# A minibinder against an OmpR/PhoB-type domain-containing protein

The starting design is a 90-residue minibinder that rests its first and third helices on an OmpR/PhoB-type domain-containing protein from Rhizobiaceae.

Target: MRRHLRPLGAGQCGSFHPKLKSRPSSERSPRSRQTLVPTKLWRGSMTYETPATVLVWDEQPYAGLLNHVLQQEGFHGLIADKLDEVALLAETKCPDIISLSDLPMLHAAMTARHRLYESPRTRHIPVVISLSETADAREFSAHQIGRTEYLFRPFPAQQLIATFHRLRYASSKRISNVLSFADIIINHNARRVYRNTRIVNLGPIEYQLLQHLIARPRQVFSRDELIAAVWGYNIHVVPRAVDVHISRIRKALNEFGEPNYIRTVRGEGYSIDSDIAPSAGAG

Starting design: RRRRLRNFDFDPFRPSFRRRFRGGRNFERAFNRFANELANLAGSLTSLEALELLDLVLAAAAAAADDDDDDDDEDVFERLLRRFRRRRRR

Predicted structure:
Amino acid sequence: MRRHLRPLGAGQCGSFHPKLKSRPSSERSPRSRQTLVPTKLWRGSMTYETPATVLVWDEQPYAGLLNHVLQQEGFHGLIADKLDEVALLAETKCPDIISLSDLPMLHAAMTARHRLYESPRTRHIPVVISLSETADAREFSAHQIGRTEYLFRPFPAQQLIATFHRLRYASSKRISNVLSFADIIINHNARRVYRNTRIVNLGPIEYQLLQHLIARPRQVFSRDELIAAVWGYNIHVVPRAVDVHISRIRKALNEFGEPNYIRTVRGEGYSIDSDIAPSAGAG
Amino acid sequence: RRRRLRNFDFDPFRPSFRRRFRGGRNFERAFNRFANELANLAGSLTSLEALELLDLVLAAAAAAADDDDDDDDEDVFERLLRRFRRRRRR
Repeated sequence: MRRHLRPLGAGQCGSFHPKLKSRPSSERSPRSRQTLVPTKLWRGSMTYETPATVLVWDEQPYAGLLNHVLQQEGFHGLIADKLDEVALLAETKCPDIISLSDLPMLHAAMTARHRLYESPRTRHIPVVISLSETADAREFSAHQIGRTEYLFRPFPAQQLIATFHRLRYASSKRISNVLSFADIIINHNARRVYRNTRIVNLGPIEYQLLQHLIARPRQVFSRDELIAAVWGYNIHVVPRAVDVHISRIRKALNEFGEPNYIRTVRGEGYSIDSDIAPSAGAG
Repeated sequence: RRRRLRNFDFDPFRPSFRRRFRGGRNFERAFNRFANELANLAGSLTSLEALELLDLVLAAAAAAADDDDDDDDEDVFERLLRRFRRRRRR
């Protein structure tokens, strides 16, 4: 066999960001279920990890077994029964990865790929296509569209699974680089916080607290919830320690009279919220 | 952690699925025999091993449907079967 196509690295998808919601389908405690916001709605989902979803169109017995393996590897699998369902499920379920094969029908994978690329809602989703050894590698290079990776048979099953992990990691890393709320920006890789254009110096605890608040704007976190998120369950911290760190964050963020976005909710805890009207003077 | 396939209720060769892989008489005989052997082996394979084997079988079946040399098809299935039987020693 002389295959000339290789899996492309992190390919560039289109810049469209559909407003589709994605929810975890696994069982959740009532509190977790009520507070979940789809991570696709945030520019950086640094504090919320949901299983990446892989939408599969393949021969049915293989697709079922692949779904079983995906679950073992920490993914959520969706199986399309028909070619027409691939585009529909991609738009309604917002999978993180789409896995196709040329075995269900001779050209089905390319038909599905073109249809996915035509929609602004789905063209950004990476697509993995498993192809038979007889596929003309030059023909597929000429039809390279979107973020498509090809695997030519025979390939180890581990190579397919590793491809899914690599694509999941690239997406998570890209999403987690920057969080923002109003004019506050956190760059995770640089560990820098900005207020508009000003660098804000925060200690490690203040950084983690701010990061947690910004990840879920308008959500009110109790002091115990903030302790669990930042210090963990194995470190005993009195709830009033949270108040000291919040005060430090406010001082740093608002040093030059900027509006205060960290809201104290009496009897409940803290949130970050821009709907608070700025005071006419010093707050 | 990967698990043995024995706890997974899996029937890869339901009649509707077998209809998709048509070929000459030798191909259909070899494919049906291989499908039965795979079902018998399912309890001794990891899920990843079974996934790889099934993909290879499906690819071979697709290639046989495009090729008019039925004798090569039986040899391919026999080689795959021997290879996976040996994996019991791994």

Binder helix 3 lays leucines across a hydrophobic patch around target Y62, L65, L66 and V69, and its D55 pairs with target R153. Helix 1 brings phenylalanines against target P61 and L65. All structures and outcomes here are computed, not measured. Each step mutates the working design, meaning the best one so far.

## The hydrophobic patch and its borders

Step 1 is F10L/F21W/L51K/L56I. Binder L51 sits among target Y62, L65, L66, V69 and A157. F10 covers target P61 and L65, L56 meets target P154, and F21 grazes target E59. The predicted interface is far worse than the starting one. No reliable pose emerges. Burying a lysine in the patch is a likely cost, though its effect is not isolated.

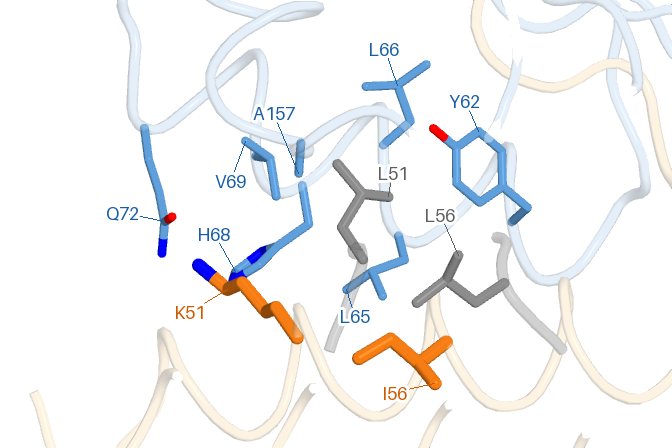
L51K and L56I, laid onto the earlier pose near target Y62, L65 and V69, with old side chains gray, new ones orange and target residues blue. These views use one predicted model apiece and draw its polar contacts as dashes; some don't hold up in repeat predictions, and the text doesn't count them.

Step 2 is P12A/F21L/L54R/A62D. Binder L54 lies against target P61 and Y62, while P12, F21 and A62 skim target P61, E59 and L103, respectively. These mutations sharply reduce predicted binding. The binder cannot be placed with confidence, perhaps because arginine is a poor partner for the rings that leucine covered.

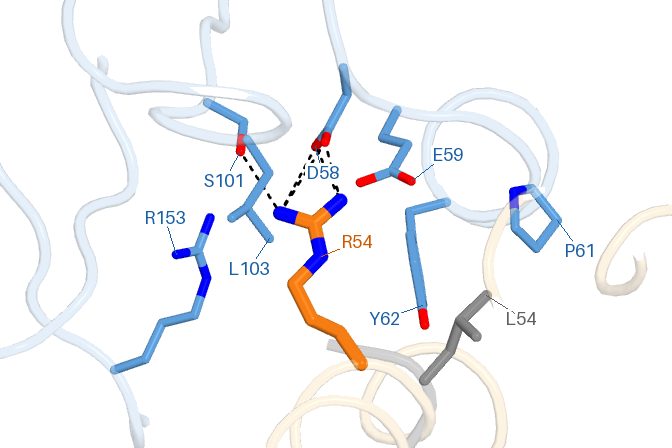
L54R beside target E59, P61 and Y62.

Step 3, L5W/P12W/A50V/D55S, replaces the aspartate that touches target Y62 and forms a salt bridge with target R153. Binder L5 and A50 brush target L65, and P12 brushes target P61. This set is expected to weaken the interaction greatly. Its pose is uncertain, but serine cannot balance an arginine's charge, which may contribute. The starting design stays.

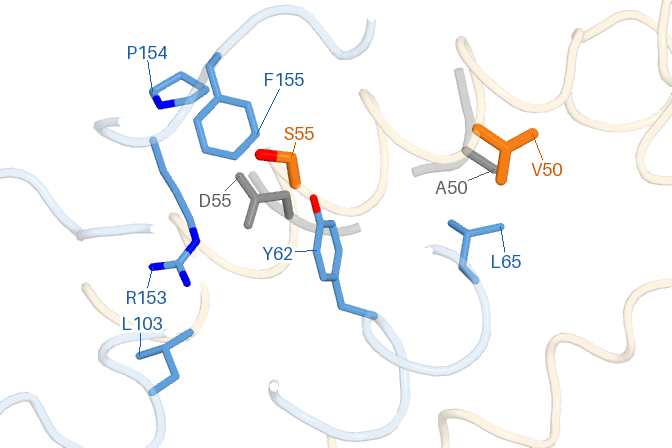
D55S and A50V with target Y62, L65 and R153.

## Helix 1 along target E59 to H68

Step 4 is F8L/N26T/L56H. Binder F8 leans on target G64, L65 and H68, L56 meets target P154, and N26 has no lasting contact. The variant is predicted to bind better and becomes the working design.

The smaller L8 keeps only target H68, H56 grazes target P154, and T26 stays clear. Binder P12 settles onto target P61, while R20 loses its salt bridge to target E59 and L51 leaves target A157. These mostly thinner contacts do not explain the gain.

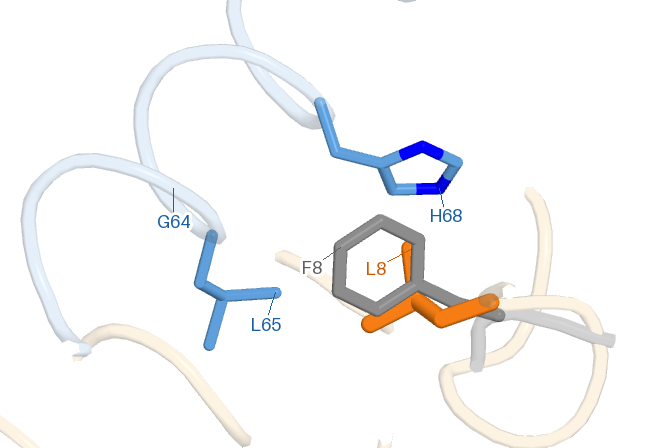
F8L next to target G64, L65 and H68.

Step 5, N7G/P15R/S16Q/A42I, changes residues that make no steady target contact. The modelled interface improves on the working design, and all four mutations carry forward.

The longer Q16 reaches target L103 and R15 skims target E59, while G7 and I42 remain unengaged. The pose shifts: binder F10 and F13 take over target P61 from P12 and F17, and L8 leaves target H68. Adding a glycine and removing a proline may let helix 1 reseat, but no single mutation can be credited.

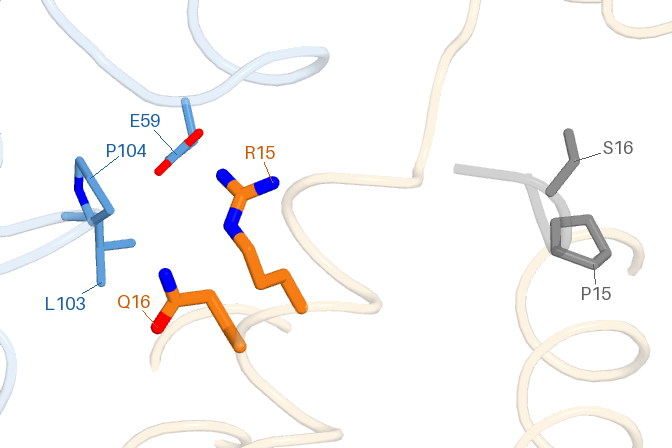
S16Q and P15R near target E59, L103 and P104, with the old binder laid onto the new pose.

## Helix 3 and the adjoining rim

Step 6 is S47G/L48V/L58I/A62I. Binder S47 hydrogen-bonds to target H68, and L48 covers target A157 and Q158. L58 spans target Y62, L103 and R153, and A62 meets target S132. Together the mutations greatly reduce computed binding.

G47 loses the hydrogen bond, V48 keeps only target Q158, I58 keeps only target L103, and I62 disengages. Packing on target R153, F155 and P156 also thins. Glycine and β-branched residues favor helices less than leucine or alanine does, so helix 3 may sit less well.

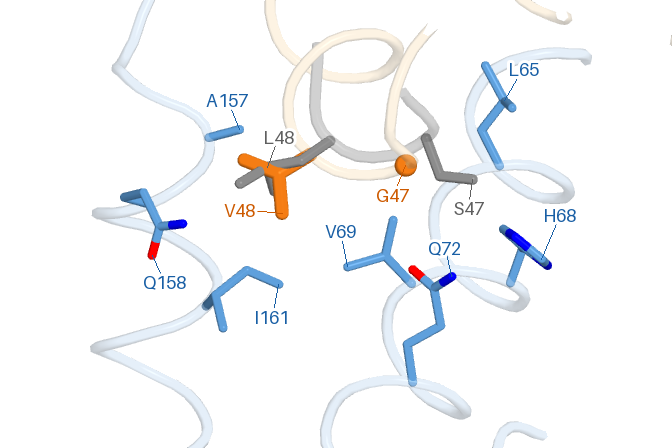
L48V and S47G with target H68, A157 and Q158.

Step 7 is P12N, at a proline now resting on target E59. The mutation is predicted to weaken the interaction. Asparagine keeps that contact and even adds a hydrogen bond to it. Proline's backbone restraint may be worth more than a polar bond that competes with water.

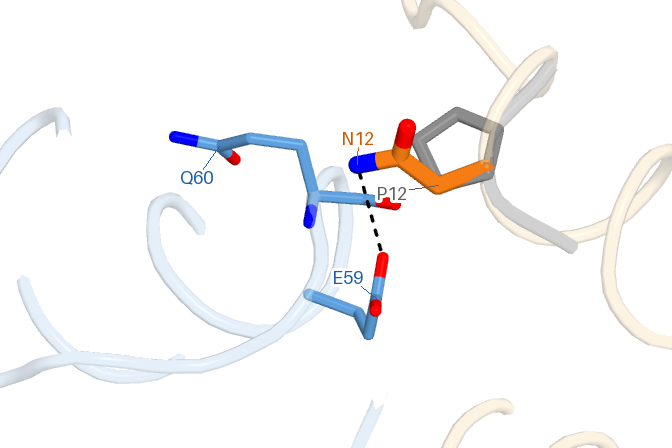
P12N beside target E59 and Q60.

Step 8 is L8V/D9Q/L48S/A50R. Binder L48 sits on target A157 and Q158. The others touch lightly: L8 at target P61, D9 at target Q60 and P61, and A50 at target L65. The variant is expected to bind far worse. With no dependable pose, the cause is unclear, but serine gives up nonpolar surface and arginine may crowd the patch.

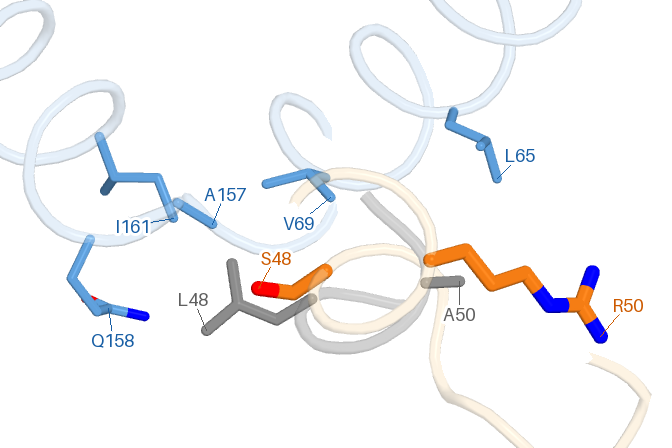
L48S and A50R near target L65, A157 and Q158.

Step 9 is L8E alone, at the leucine grazing target P61. The predicted interface is better, and E8 joins the working design. Glutamate makes no steady target contact, but binder L5 now rests on target P61. A side chain that prefers water may turn outward and leave room for its neighbor.

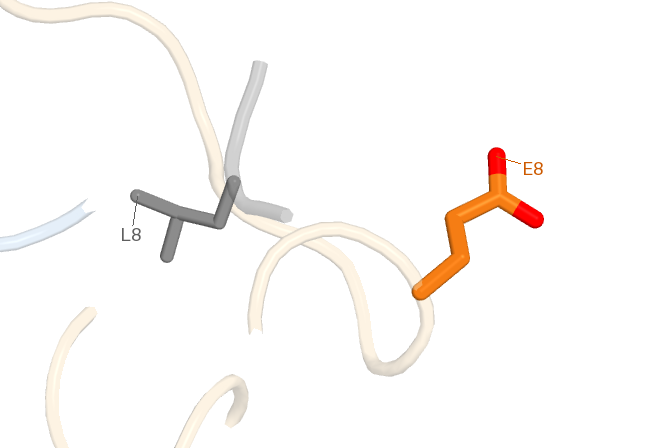
L8E, with the old binder laid onto the new pose and no target residue close enough to draw.

Step 10 is R6E/E8L/D70E, all at residues without lasting target contact. In this binder, the set reduces predicted binding. L8 lies on target P61, binder L5 loses that contact, and R2 leaves target H68. This mirrors step 9 and suggests position 8 matters, although E6 and E70 could act without touching the target.

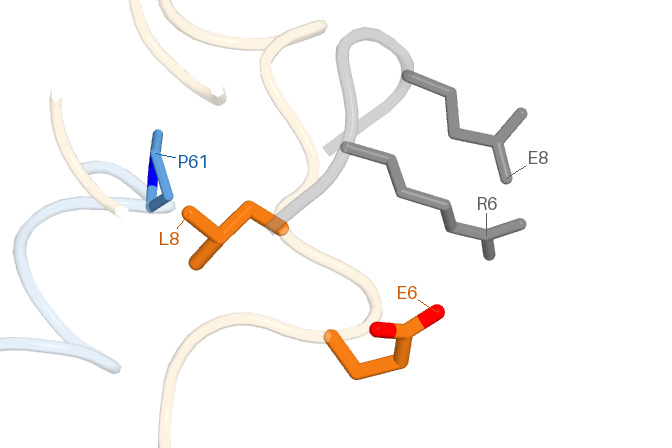
E8L and R6E with target P61, the old binder laid onto the new pose.

## The face spanning target H68, A157 and R153

Step 11 is D9M/S47F/L58Q. Binder D9 skims target Q60 and P61, S47 hydrogen-bonds to target H68, and L58 touches target Y62, L103 and R153. The modelled interaction weakens greatly.

M9 gains target P61, and F47 lies against target L65 and H68 without the hydrogen bond. Q58 loses target Y62, and binder R2, L5 and P12 also lose contacts. Added bulk may displace the rim, while glutamine probably covers the tyrosine poorly.

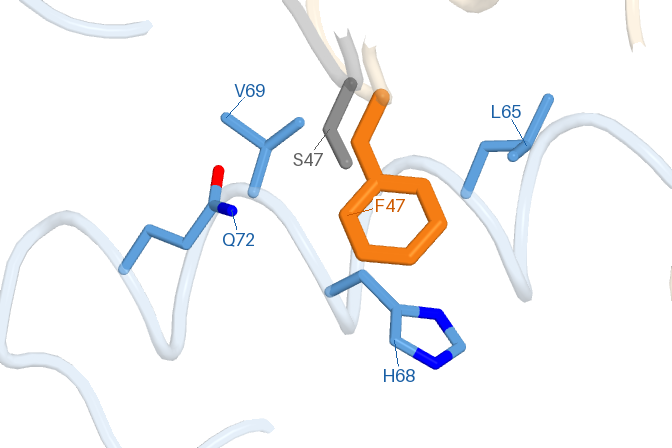
S47F with target L65, H68, V69 and Q72.

Step 12 is R2T/D9R/L48E/L54H. Binder R2 meets target H68, and D9 brushes target Q60 and P61. L48 covers target A157 and Q158, and L54 covers target P61, Y62 and L65. The variant is predicted to bind much worse.

It adopts a different pose, with T2, R9 and E48 disengaged. H54 lies along target E59 to P61 and hydrogen-bonds to the backbone of target Q60. That bond probably cannot repay the lost leucine packing.

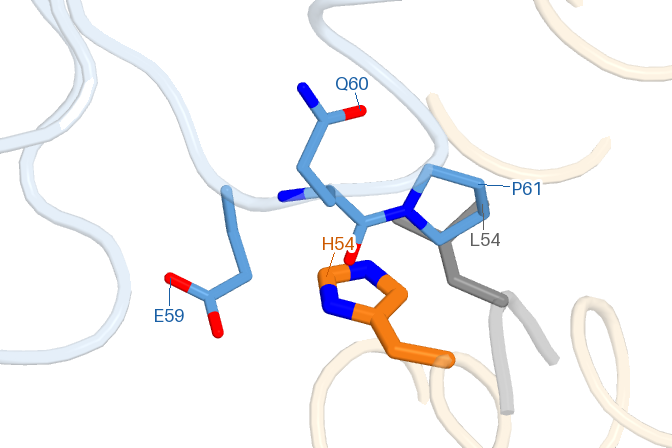
L54H near target E59, Q60 and P61, with the old binder laid onto the new pose.

Step 13 is S47P/L48F/D55R/L58Y. Binder D55 lies along target R153 to F155, pairing with the arginine and hydrogen-bonding to the F155 backbone. Binder S47, L48 and L58 hold the contacts described in step 6. The computed interface is far worse than the working design's. No trustworthy pose results. Repulsion between binder R55 and target R153 is plausible, as is crowding by the new rings.

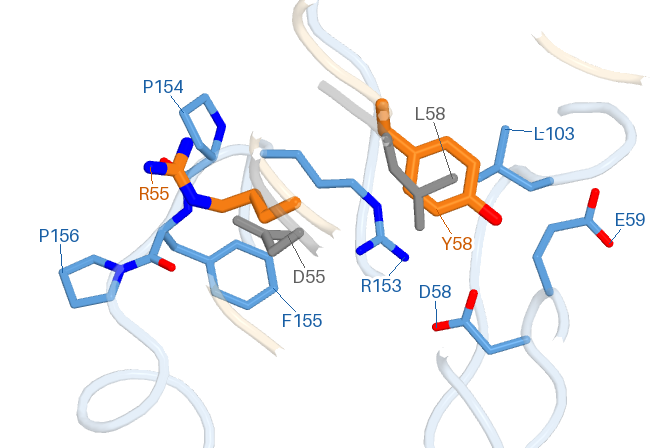
D55R and L58Y, laid onto the earlier pose near target L103, R153 and F155.

Step 14 is A39L/L48G/L53F. Of these residues, only L48 steadily engages the target, at A157 and Q158. The mutations reduce predicted binding. In a different pose, L39 of helix 2 occupies target Y62, L65, L66, V69 and A157, the site binder L51 originally filled, while G48 and F53 make no lasting contact. The new leucine may offer a competing binding face.

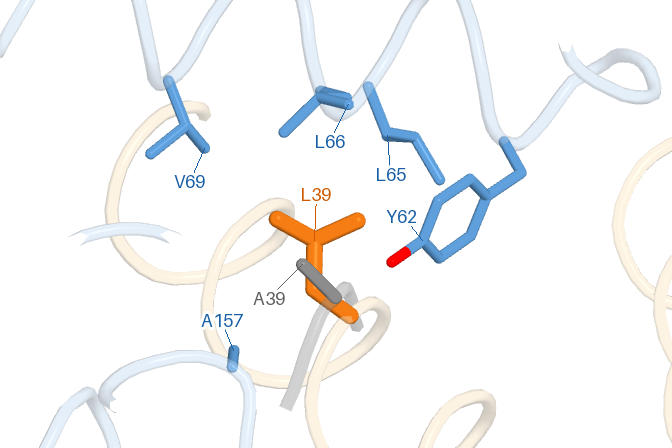
A39L with target Y62, L65, L66, V69 and A157, the old binder laid onto the new pose.

## The whole interface

The best design comes from step 9 and carries N7G/F8E/P15R/S16Q/N26T/A42I/L56H. It is predicted to bind far better than the start, with a confidently modelled interface.

Final design: RRRRLRGEDFDPFRRQFRRRFRGGRTFERAFNRFANELANLIGSLTSLEALELLDHVLAAAAAAADDDDDDDDEDVFERLLRRFRRRRRR

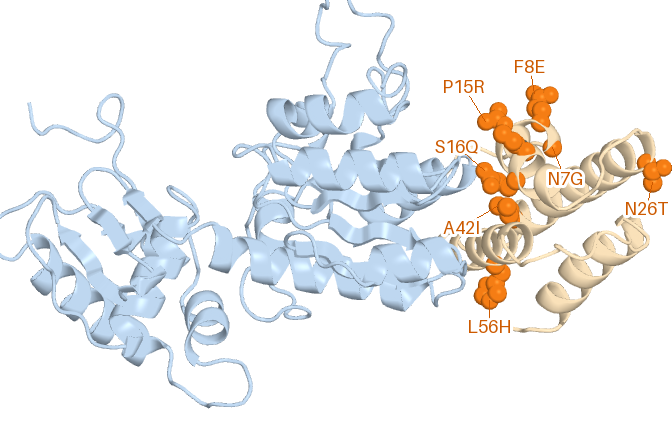
The final complex, with the target pale blue, the binder pale orange and side chains that differ from the start as orange spheres.

The predictions favor a helix with a row of leucines: L51 and L54 on the patch around target Y62 and L65, L48 at target A157 and Q158, and L58 at target Y62 and L103. Beside them, they favor acidic D55 against target R153 and a small hydrogen-bonding S47 at target H68. These preferences are inferred from grouped mutations.

At the rim, binder L5, F10 and F13 give target P61 nonpolar cover. Single mutations favor glutamate over leucine at binder position 8 and proline over asparagine at 12. The predictions argue against polar or charged replacements in the leucine row, a positive charge facing target R153, and a rival hydrophobic face on helix 2.